# Substitutions in a minibinder against a Caballeronia response regulator

The target was a response regulator from Caballeronia, possibly a single domain of the full protein.

Target sequence: GPDHAERRHADTRAGNETILVVDDRPDVAEVAAINLQQGGYKTIVAHGAHDALEELSRHPEIELLFTDLIMPGGMNGVMLAQEARRRKPLLRVLLTTGYADTSIARNDLDGTEFPVLHKPYQAIELRAAISQALHNPGTDS

The starting minibinder, of 77 residues: MSEEEKEARYRELLSRILTGDPEEAKEILREELGGDPEERDAFIDEIFDEYRANPPDDSFDNQVELMRRIRRRFLGR

Predicted structure:
Amino acid sequence: GPDHAERRHADTRAGNETILVVDDRPDVAEVAAINLQQGGYKTIVAHGAHDALEELSRHPEIELLFTDLIMPGGMNGVMLAQEARRRKPLLRVLLTTGYADTSIARNDLDGTEFPVLHKPYQAIELRAAISQALHNPGTDS
Amino acid sequence: MSEEEKEARYRELLSRILTGDPEEAKEILREELGGDPEERDAFIDEIFDEYRANPPDDSFDNQVELMRRIRRRFLGR
Repeated sequence: GPDHAERRHADTRAGNETILVVDDRPDVAEVAAINLQQGGYKTIVAHGAHDALEELSRHPEIELLFTDLIMPGGMNGVMLAQEARRRKPLLRVLLTTGYADTSIARNDLDGTEFPVLHKPYQAIELRAAISQALHNPGTDS
Repeated sequence: MSEEEKEARYRELLSRILTGDPEEAKEILREELGGDPEERDAFIDEIFDEYRANPPDDSFDNQVELMRRIRRRFLGR
């Protein structure tokens, strides 16, 4: 029979969801975007929280915000996600943070409603986390 | 090749290099990186020994470091 990619969560070839990737380090955002494109997703990249909110406004097709937690400029990833959800209540969110970032952002992560993908991770873990955030955001959807 | 053309070429190649079979990725780099062949091949061997070793290590951090090294060699920055 067919591969039944939907049951494995690692393959979203049937989906064409658009993901907004946010990281102030362009190299990091580009690698994340490439990995998501390999999973069949469309990507839009922003390098800061304000740019991300502009992209959300420009692109109503964005279904998930994938953002790094620590960003310069006064609005971190949790604040960005909260504001984005206020504007688009059905928007899915996945936060990511690095090992060094975790030591700084610990208080911001505690109590957050959003799922978190901790670095280091593998490409399959990223795609699985994205698929889960898109399809299992909570019980009320 | 202009800086803009180099950047576009780099982005096109990066997806193939980061997600492809290691031997195919090395072949792409041999074709695309200029310079002395001995120095080029040593560079390619070094980065693949360090960043895509067995099993093929596709961890996000390793991919970012691999990308940064290739970018610096390809674009000069």

The target's site comprised a helix bearing hydrophobic Val28, Val31, Ala32 and Ile34 among polar Asp27, Glu30, Asn35 and Gln38, together with Asp23, Arg25 and the mostly loop segment from Lys119 to Ala123. All structures and binding effects described here were computed and would need confirmation by experiment. Each variant was built from and compared with the parent, the best design at that point.

## Phe60Ile

Phe60Ile tightened the predicted hold on the target relative to the starting design, which could not be placed reliably. In binder helix 4, Ile60 packed against target Val31, Asn35, Tyr121 and Ala123 and formed a backbone-to-backbone hydrogen bond with Tyr121. A compact, branched side chain probably fitted between the target's helix and loop better than a ring. This variant became the parent.

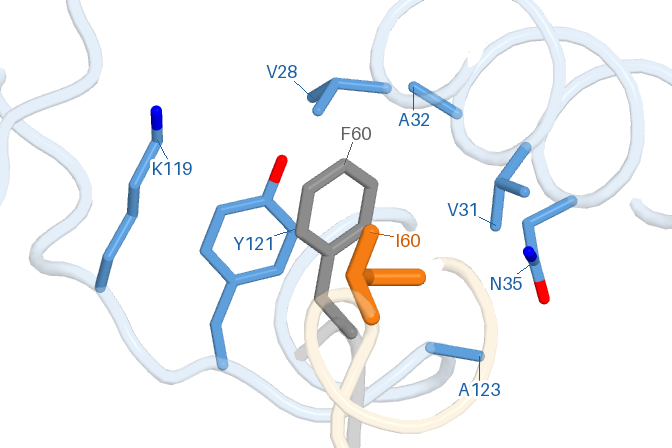
Phe60Ile, with the old side chain in gray, the new in orange, and target residues including Val31, Asn35 and Tyr121 in blue. Each close-up shows one of several predicted models, with close polar atoms joined by dashes; the text goes by what most predictions agree on, which may be fewer bonds.

## Leu18Lys/Ser59Ile/Gln63Asn

Leu18Lys/Ser59Ile/Gln63Asn was a severe downgrade to modelled binding and was discarded. In the parent, Leu18 had grazed target Val31, Ser59 had grazed the target loop, and Gln63 had packed against target Val31 while hydrogen bonding to Asn35. The variant had no dependable binding mode. The shorter amide at position 63 may have lacked reach, but its effect was not isolated.

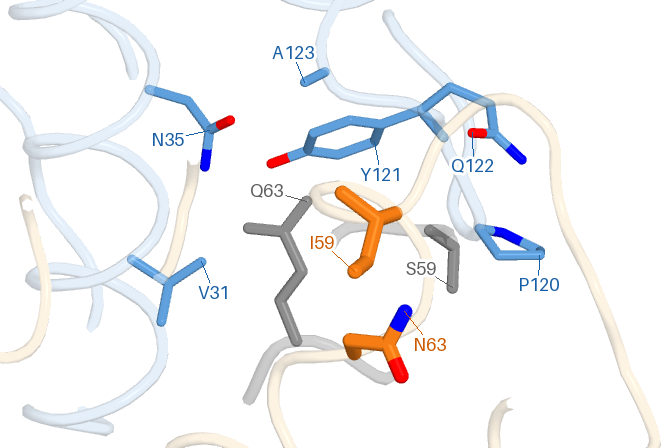
Ser59Ile and Gln63Asn, superimposed on the parent's pose, with target Val31, Asn35 and Pro120 to Ala123.

## Arg71Glu

For Arg71Glu, the predicted outcome was essentially unchanged affinity. Binder helix 4 lost a salt bridge to target Asp27, and Glu71 found no stable partner. In binder helix 1, however, Arg11 gained a salt bridge to target Glu30, and Ser15 and Thr19 gained hydrogen bonds to target Gln38, which may have compensated. The parent was retained.

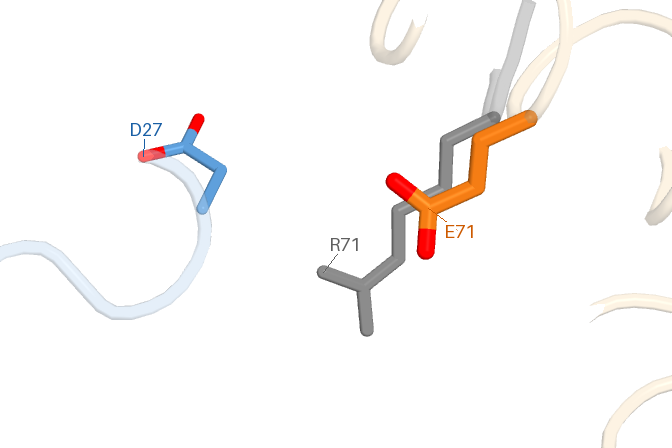
Arg71Glu with target Asp27.

## Ser59Asp/Gln63Lys/Arg68Phe

Ser59Asp/Gln63Lys/Arg68Phe left the computed hold far looser and was not kept. It removed the binder's Arg68 salt bridge to target Asp27, put a charge where Gln63 had met target Val31 and Asn35, and added an acid beside the target loop. No reliable complex emerged, and any of the three substitutions could have contributed.

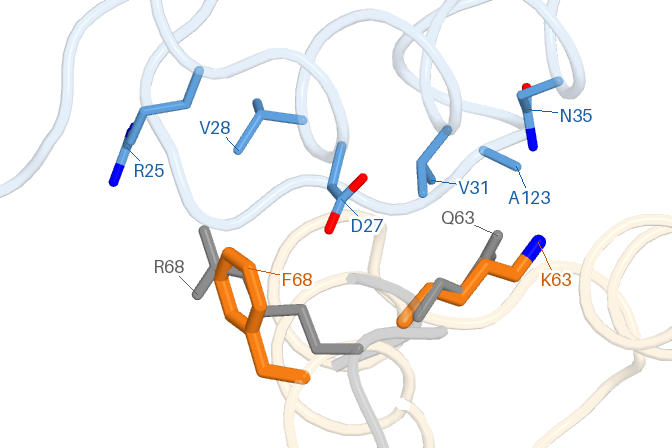
Arg68Phe and Gln63Lys with target residues including Asp27, Val31 and Asn35.

## Thr19Ala/Gly20Val/Met67Val

Thr19Ala/Gly20Val/Met67Val was an upgrade to predicted binding, and all three substitutions were carried forward. In binder helix 4, Met67 had lain against target Asp27 and Val31, whereas Val67 met only Val31, a natural hydrophobic partner. Binder Ala19 touched target Gln38 more lightly than threonine had, and loop position 20 remained without a stable contact.

Elsewhere, binder Leu14 gained packing against target Glu30, while binder Pro56 packed against target Gln122 and binder Asp58 hydrogen bonded to it. Smaller side chains may have let the binder settle differently, although no single substitution could be credited.

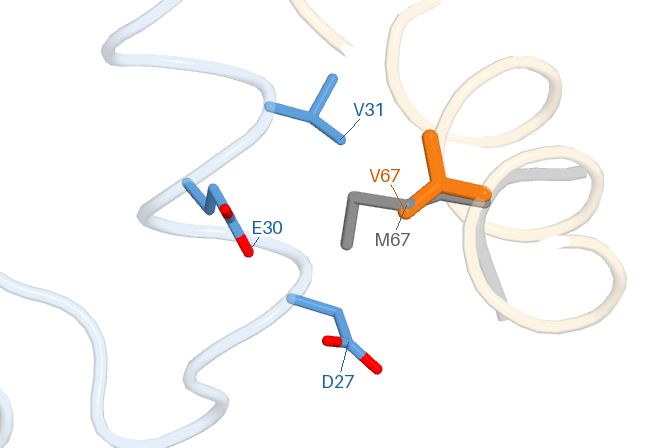
Met67Val with target Asp27, Glu30 and Val31.

## Arg11Tyr/Asp58Gly

The prediction for Arg11Tyr/Asp58Gly was a large loss of affinity, so the parent stood. Binder Tyr11 rested against target Glu30, as arginine had. In the binder loop, Asp58 had packed against and hydrogen bonded to target Gln122 and made a backbone hydrogen bond with target Ala123, but Gly58 only brushed Gln122. These losses and glycine's flexibility offered the likelier explanation, though removing the charge at position 11 may also have mattered.

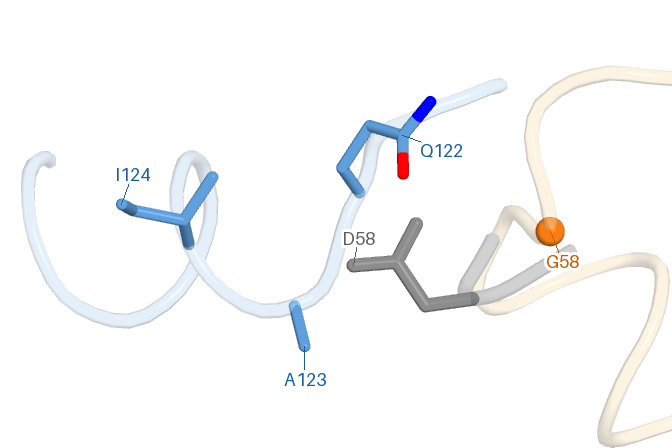
Asp58Gly with target Gln122, Ala123 and Ile124.

## Gln63Leu

Gln63Leu greatly loosened the predicted hold and was rejected. Binder Gln63 had combined packing against target Val31 with a hydrogen bond to target Asn35, and with leucine the binder could no longer be placed with confidence. Leucine is similar in size but branched and nonpolar, which suggested that hydrophobic bulk could not replace glutamine's shape and amide.

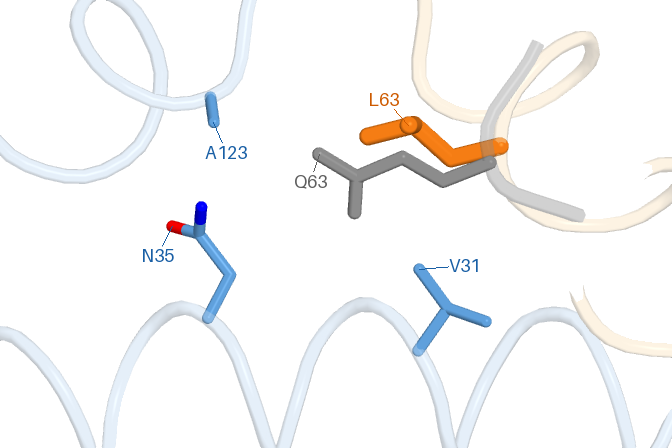
Gln63Leu with target Val31, Asn35 and Ala123.

## Pro56Asp/Ile70Leu/Arg73Phe

Pro56Asp/Ile70Leu/Arg73Phe amounted to a downgrade in computed binding and was dropped. Binder positions 70 and 73, in helix 4, had no persistent target contact before or after. In the binder loop, Asp56 lost proline's packing against target Gln122 and Asp58 lost its hydrogen bond to that residue, although Ser59 gained a backbone bond to it. Proline's rigidity may have helped to position the loop.

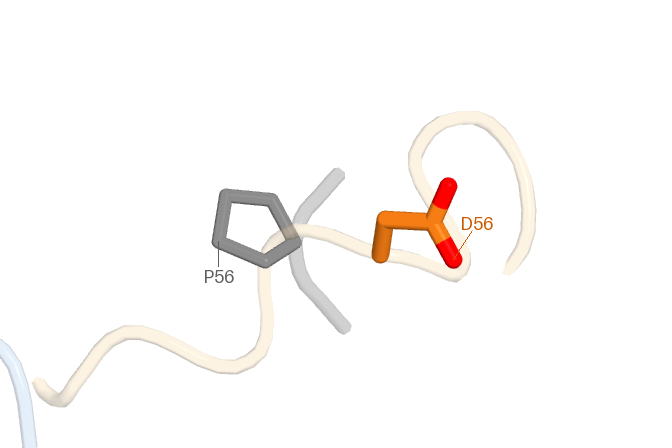
Pro56Asp, with the parent superimposed on the variant's pose and no target residue near enough to be drawn.

## Ala19Glu/Ile60Asn

For Ala19Glu/Ile60Asn, the expected result was a steep fall in affinity, and the parent was kept. Binder Ala19 had only skimmed target Gln38, whereas Ile60 had nestled among target Val31, Asn35, Tyr121 and Ala123. The variant gave no credible complex. Burying a polar amide in that largely hydrophobic patch was the probable cost, though the new glutamate was not tested separately.

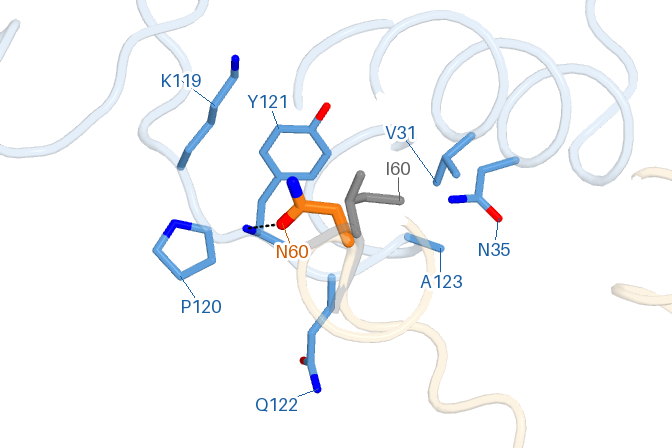
Ile60Asn with target residues including Val31, Asn35, Tyr121 and Ala123.

## Tyr10Phe/Leu18Ala/Arg68Asn

Tyr10Phe/Leu18Ala/Arg68Asn weakened the modelled hold and was set aside. Binder position 10 still grazed target Glu30. Binder Ala18 exchanged leucine's packing against target Ile34 for packing and a backbone hydrogen bond with Gln38, and binder Asn68 offered target Asp27 a hydrogen bond in place of packing and a salt bridge.

Binder Arg71 gained a salt bridge to target Glu30, but the Pro56 packing and Asp58 hydrogen bond to target Gln122 disappeared, as did Ile60 packing against target Ala123. The new contacts apparently did not repay these losses.

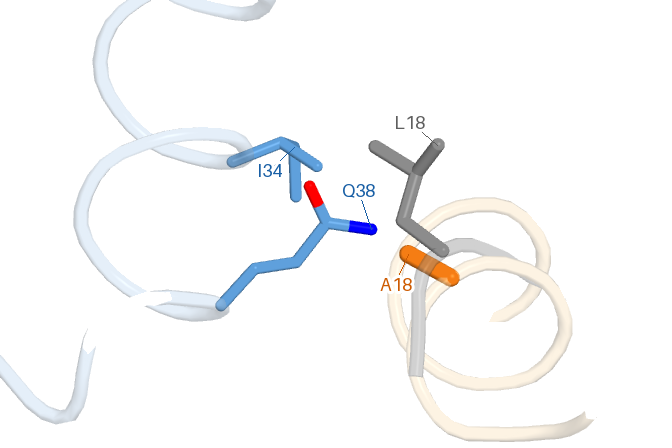
Leu18Ala, with the parent superimposed on the variant's pose, beside target Ile34 and Gln38.

## Leu18Ile/Gln63His

Leu18Ile/Gln63His was a major downgrade to predicted binding and was not adopted. The parent's Leu18 had packed against target Ile34, and its Gln63 had engaged target Val31 and Asn35, but the variant's placement was uncertain. Histidine's rigid ring may have failed to reproduce glutamine's geometry despite being polar, and altered branching at position 18 could have added to the effect.

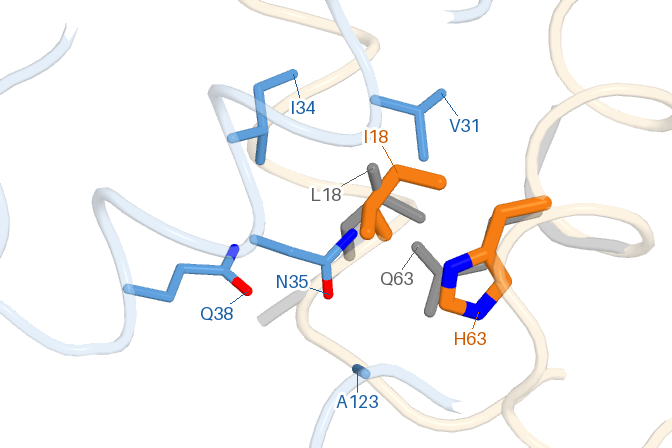
Leu18Ile and Gln63His with target residues including Val31, Ile34 and Asn35.

## Asp58Gln/Ile60Tyr

The computed outcome of Asp58Gln/Ile60Tyr was a large loss of affinity, leaving the parent in place. Both original binder residues had made backbone hydrogen bonds, Asp58 with target Ala123 and Ile60 with target Tyr121, and no trustworthy arrangement survived their replacement. Tyrosine, like the starting phenylalanine, was plausibly too bulky at position 60, although Gln58 may have shared responsibility.

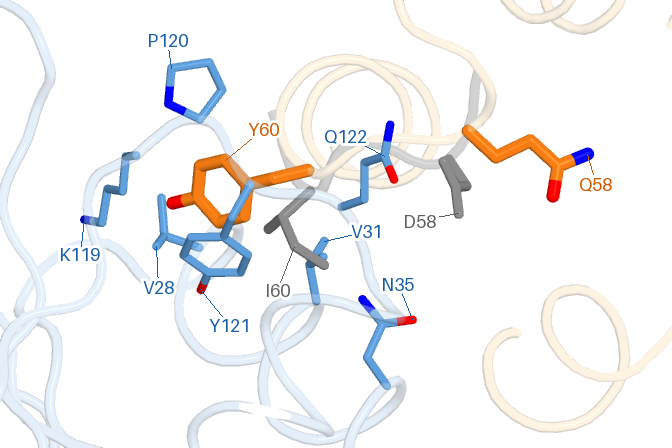
Ile60Tyr and Asp58Gln with target residues including Val31, Asn35, Tyr121 and Gln122.

## Gln63Ala

Gln63Ala left the predicted grip much looser and was discarded. A methyl group was unlikely to reach target Val31 as glutamine had and could not hydrogen bond to target Asn35, and the binder lacked a well-defined position. Because alanine should cause no crowding, the result implied that glutamine made a positive contribution of its own.

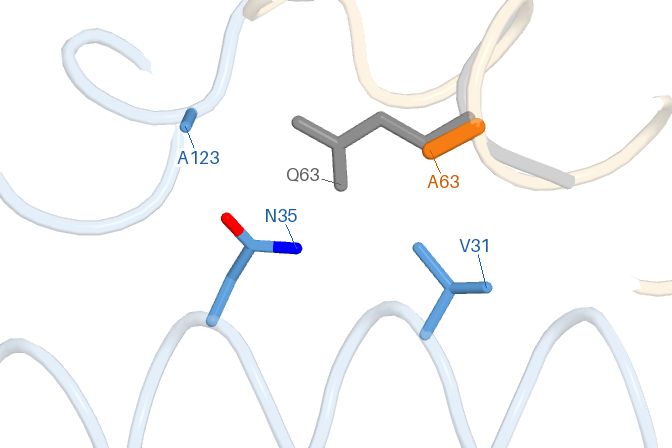
Gln63Ala with target Val31, Asn35 and Ala123.

## Asp61Tyr

Asp61Tyr represented a downgrade to modelled binding and was not retained. In binder helix 4, tyrosine packed against target Pro120 just as aspartate had, so the local contact did not explain the result. However, binder Pro56 lost its packing and Asp58 its hydrogen bond with target Gln122, suggesting that the larger, uncharged side chain disturbed the neighbouring loop.

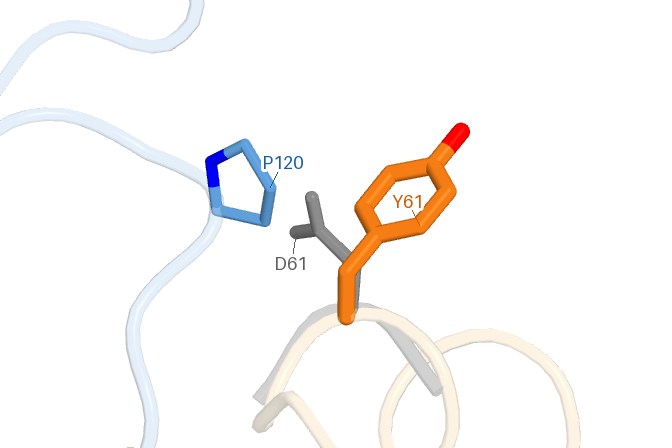
Asp61Tyr with target Pro120.

## Arg11Ser/Asp58His

For Arg11Ser/Asp58His, the prediction was reduced affinity, and the parent remained. Binder Ser11 scarcely reached target Glu30, against which arginine had packed, and binder His58 kept none of aspartate's contacts with target Gln122 and Ala123. Both substitutions thinned the interface, so either could have accounted for the decline.

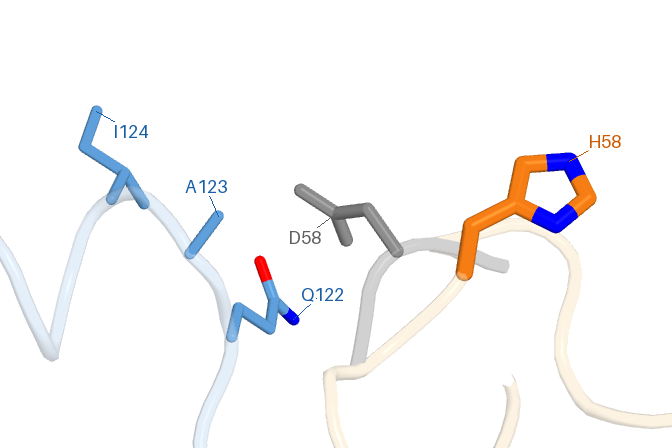
Asp58His with target Gln122, Ala123 and Ile124.

## Leu14Val

Leu14Val loosened the computed hold and was rejected. From binder helix 1, Leu14 had packed against target Glu30 and Ile34, whereas valine made only glancing contact with Ile34. The hydrogen bond from binder Asp58 to target Gln122 was also lost. Since both side chains are hydrophobic, leucine's extra reach probably mattered, and valine is also less suited to helices.

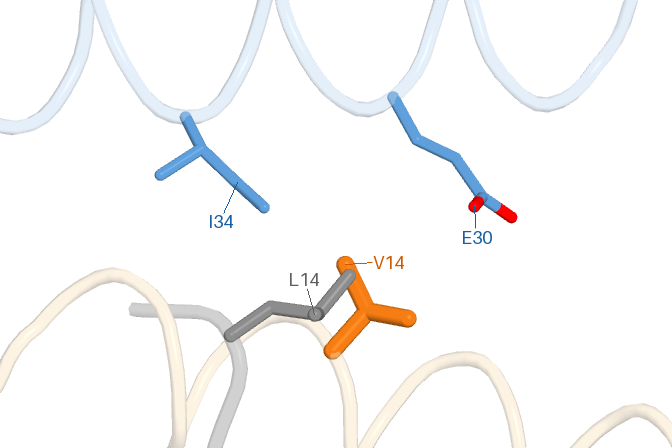
Leu14Val with target Glu30 and Ile34.

## Ser15Leu/Pro56Lys

Ser15Leu/Pro56Lys was a downgrade to expected binding and was not carried forward. Binder Leu15 packed against target Ile34, where serine had lightly touched Ile34 and Gln38. Binder Lys56, however, gave up proline's packing against target Gln122 and merely brushed Pro120. Losing the loop proline may have outweighed any benefit of the added hydrophobic contact.

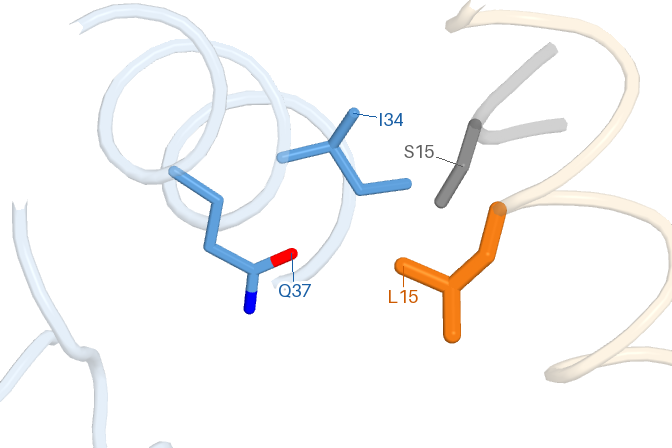
Ser15Leu with target Ile34 and Gln37.

## Glu38Ala/Val64Gly

For Glu38Ala/Val64Gly, the predicted outcome was a gain of affinity, and both substitutions were kept. Binder position 38, in helix 3, had no stable target contact in either form. In binder helix 4, Val64 had packed against target Val28 and Val31, whereas glycine only grazed these and Asp27.

Meanwhile, binder Ile60 gained packing against target Ala32, binder Asp61 formed a salt bridge with target Arg25, and binder Pro56 shifted from target Gln122 to Pro120. Removing the valine side chain may have let the helix sit closer, although a contribution from Glu38Ala could not be excluded.

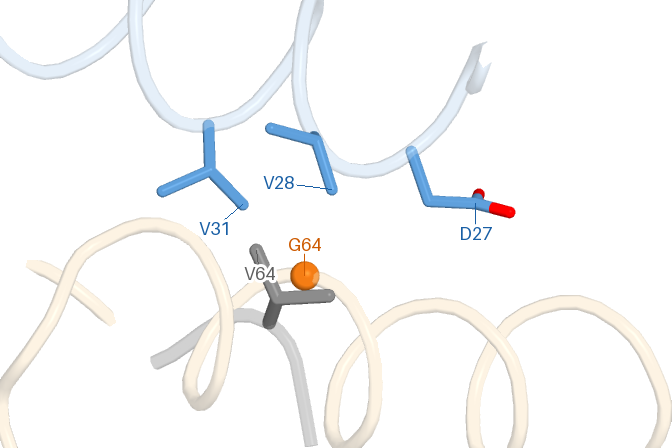
Val64Gly with target Asp27, Val28 and Val31.

## The resulting design and the target's preferences

The best design carried Thr19Ala/Gly20Val/Glu38Ala/Phe60Ile/Val64Gly/Met67Val. It was predicted to bind far better than the starting design, with a confidently modelled interface.

Final sequence: MSEEEKEARYRELLSRILAVDPEEAKEILREELGGDPAERDAFIDEIFDEYRANPPDDSIDNQGELVRRIRRRFLGR

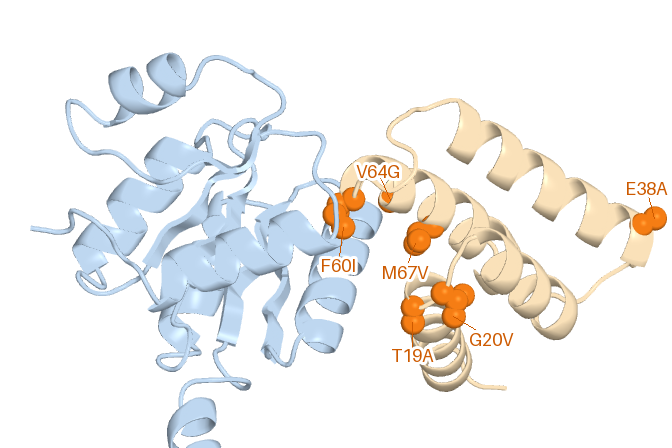
The final complex, with the target in pale blue, the binder in pale orange and side chains that differ from the start as orange spheres.

The predictions favored a compact hydrophobic centre around target Val31, supplied mainly by binder helix 4. Binder Ile60 packed against target Val31, Ala32, Asn35, Tyr121 and Ala123 and shared a backbone hydrogen bond with Tyr121; designs with an aromatic residue or asparagine there fared worse. Glutamine was strongly preferred at binder position 63, where every replacement, alone or in combination, came with a large predicted loss. In the final model it kept its packing against target Val31 but not its hydrogen bond to Asn35, so that bond may not have been the whole explanation. Smaller residues at binder positions 64 and 67 accompanied improvements, though neither was tested alone.

On binder helix 1, the models favored leucine at positions 14 and 18 to cover target Ile34, and shortening Leu14 was enough to lower predicted affinity. In the binder loop they favored Pro56 and Asp58, which finally lay against target Pro120 and Gln122, respectively. Every variant replacing either fared worse, always alongside other substitutions.

Complementary charges surrounded this centre. Binder Arg11 paired with target Glu30, and binder Asp61 with target Arg25 and Lys119, despite the like charge of target Asp23 nearby. Binder Arg68 packed against target Asp27, and binder Arg71 formed a salt bridge with it, although reversing the charge at position 71 had been tolerated in an earlier parent. Overall, the predictions favored keeping this charged rim while avoiding rings at binder positions 60 and 61, a polar residue at 60, shorter side chains at 14 and 18, and the loss of Pro56, Asp58 or Gln63.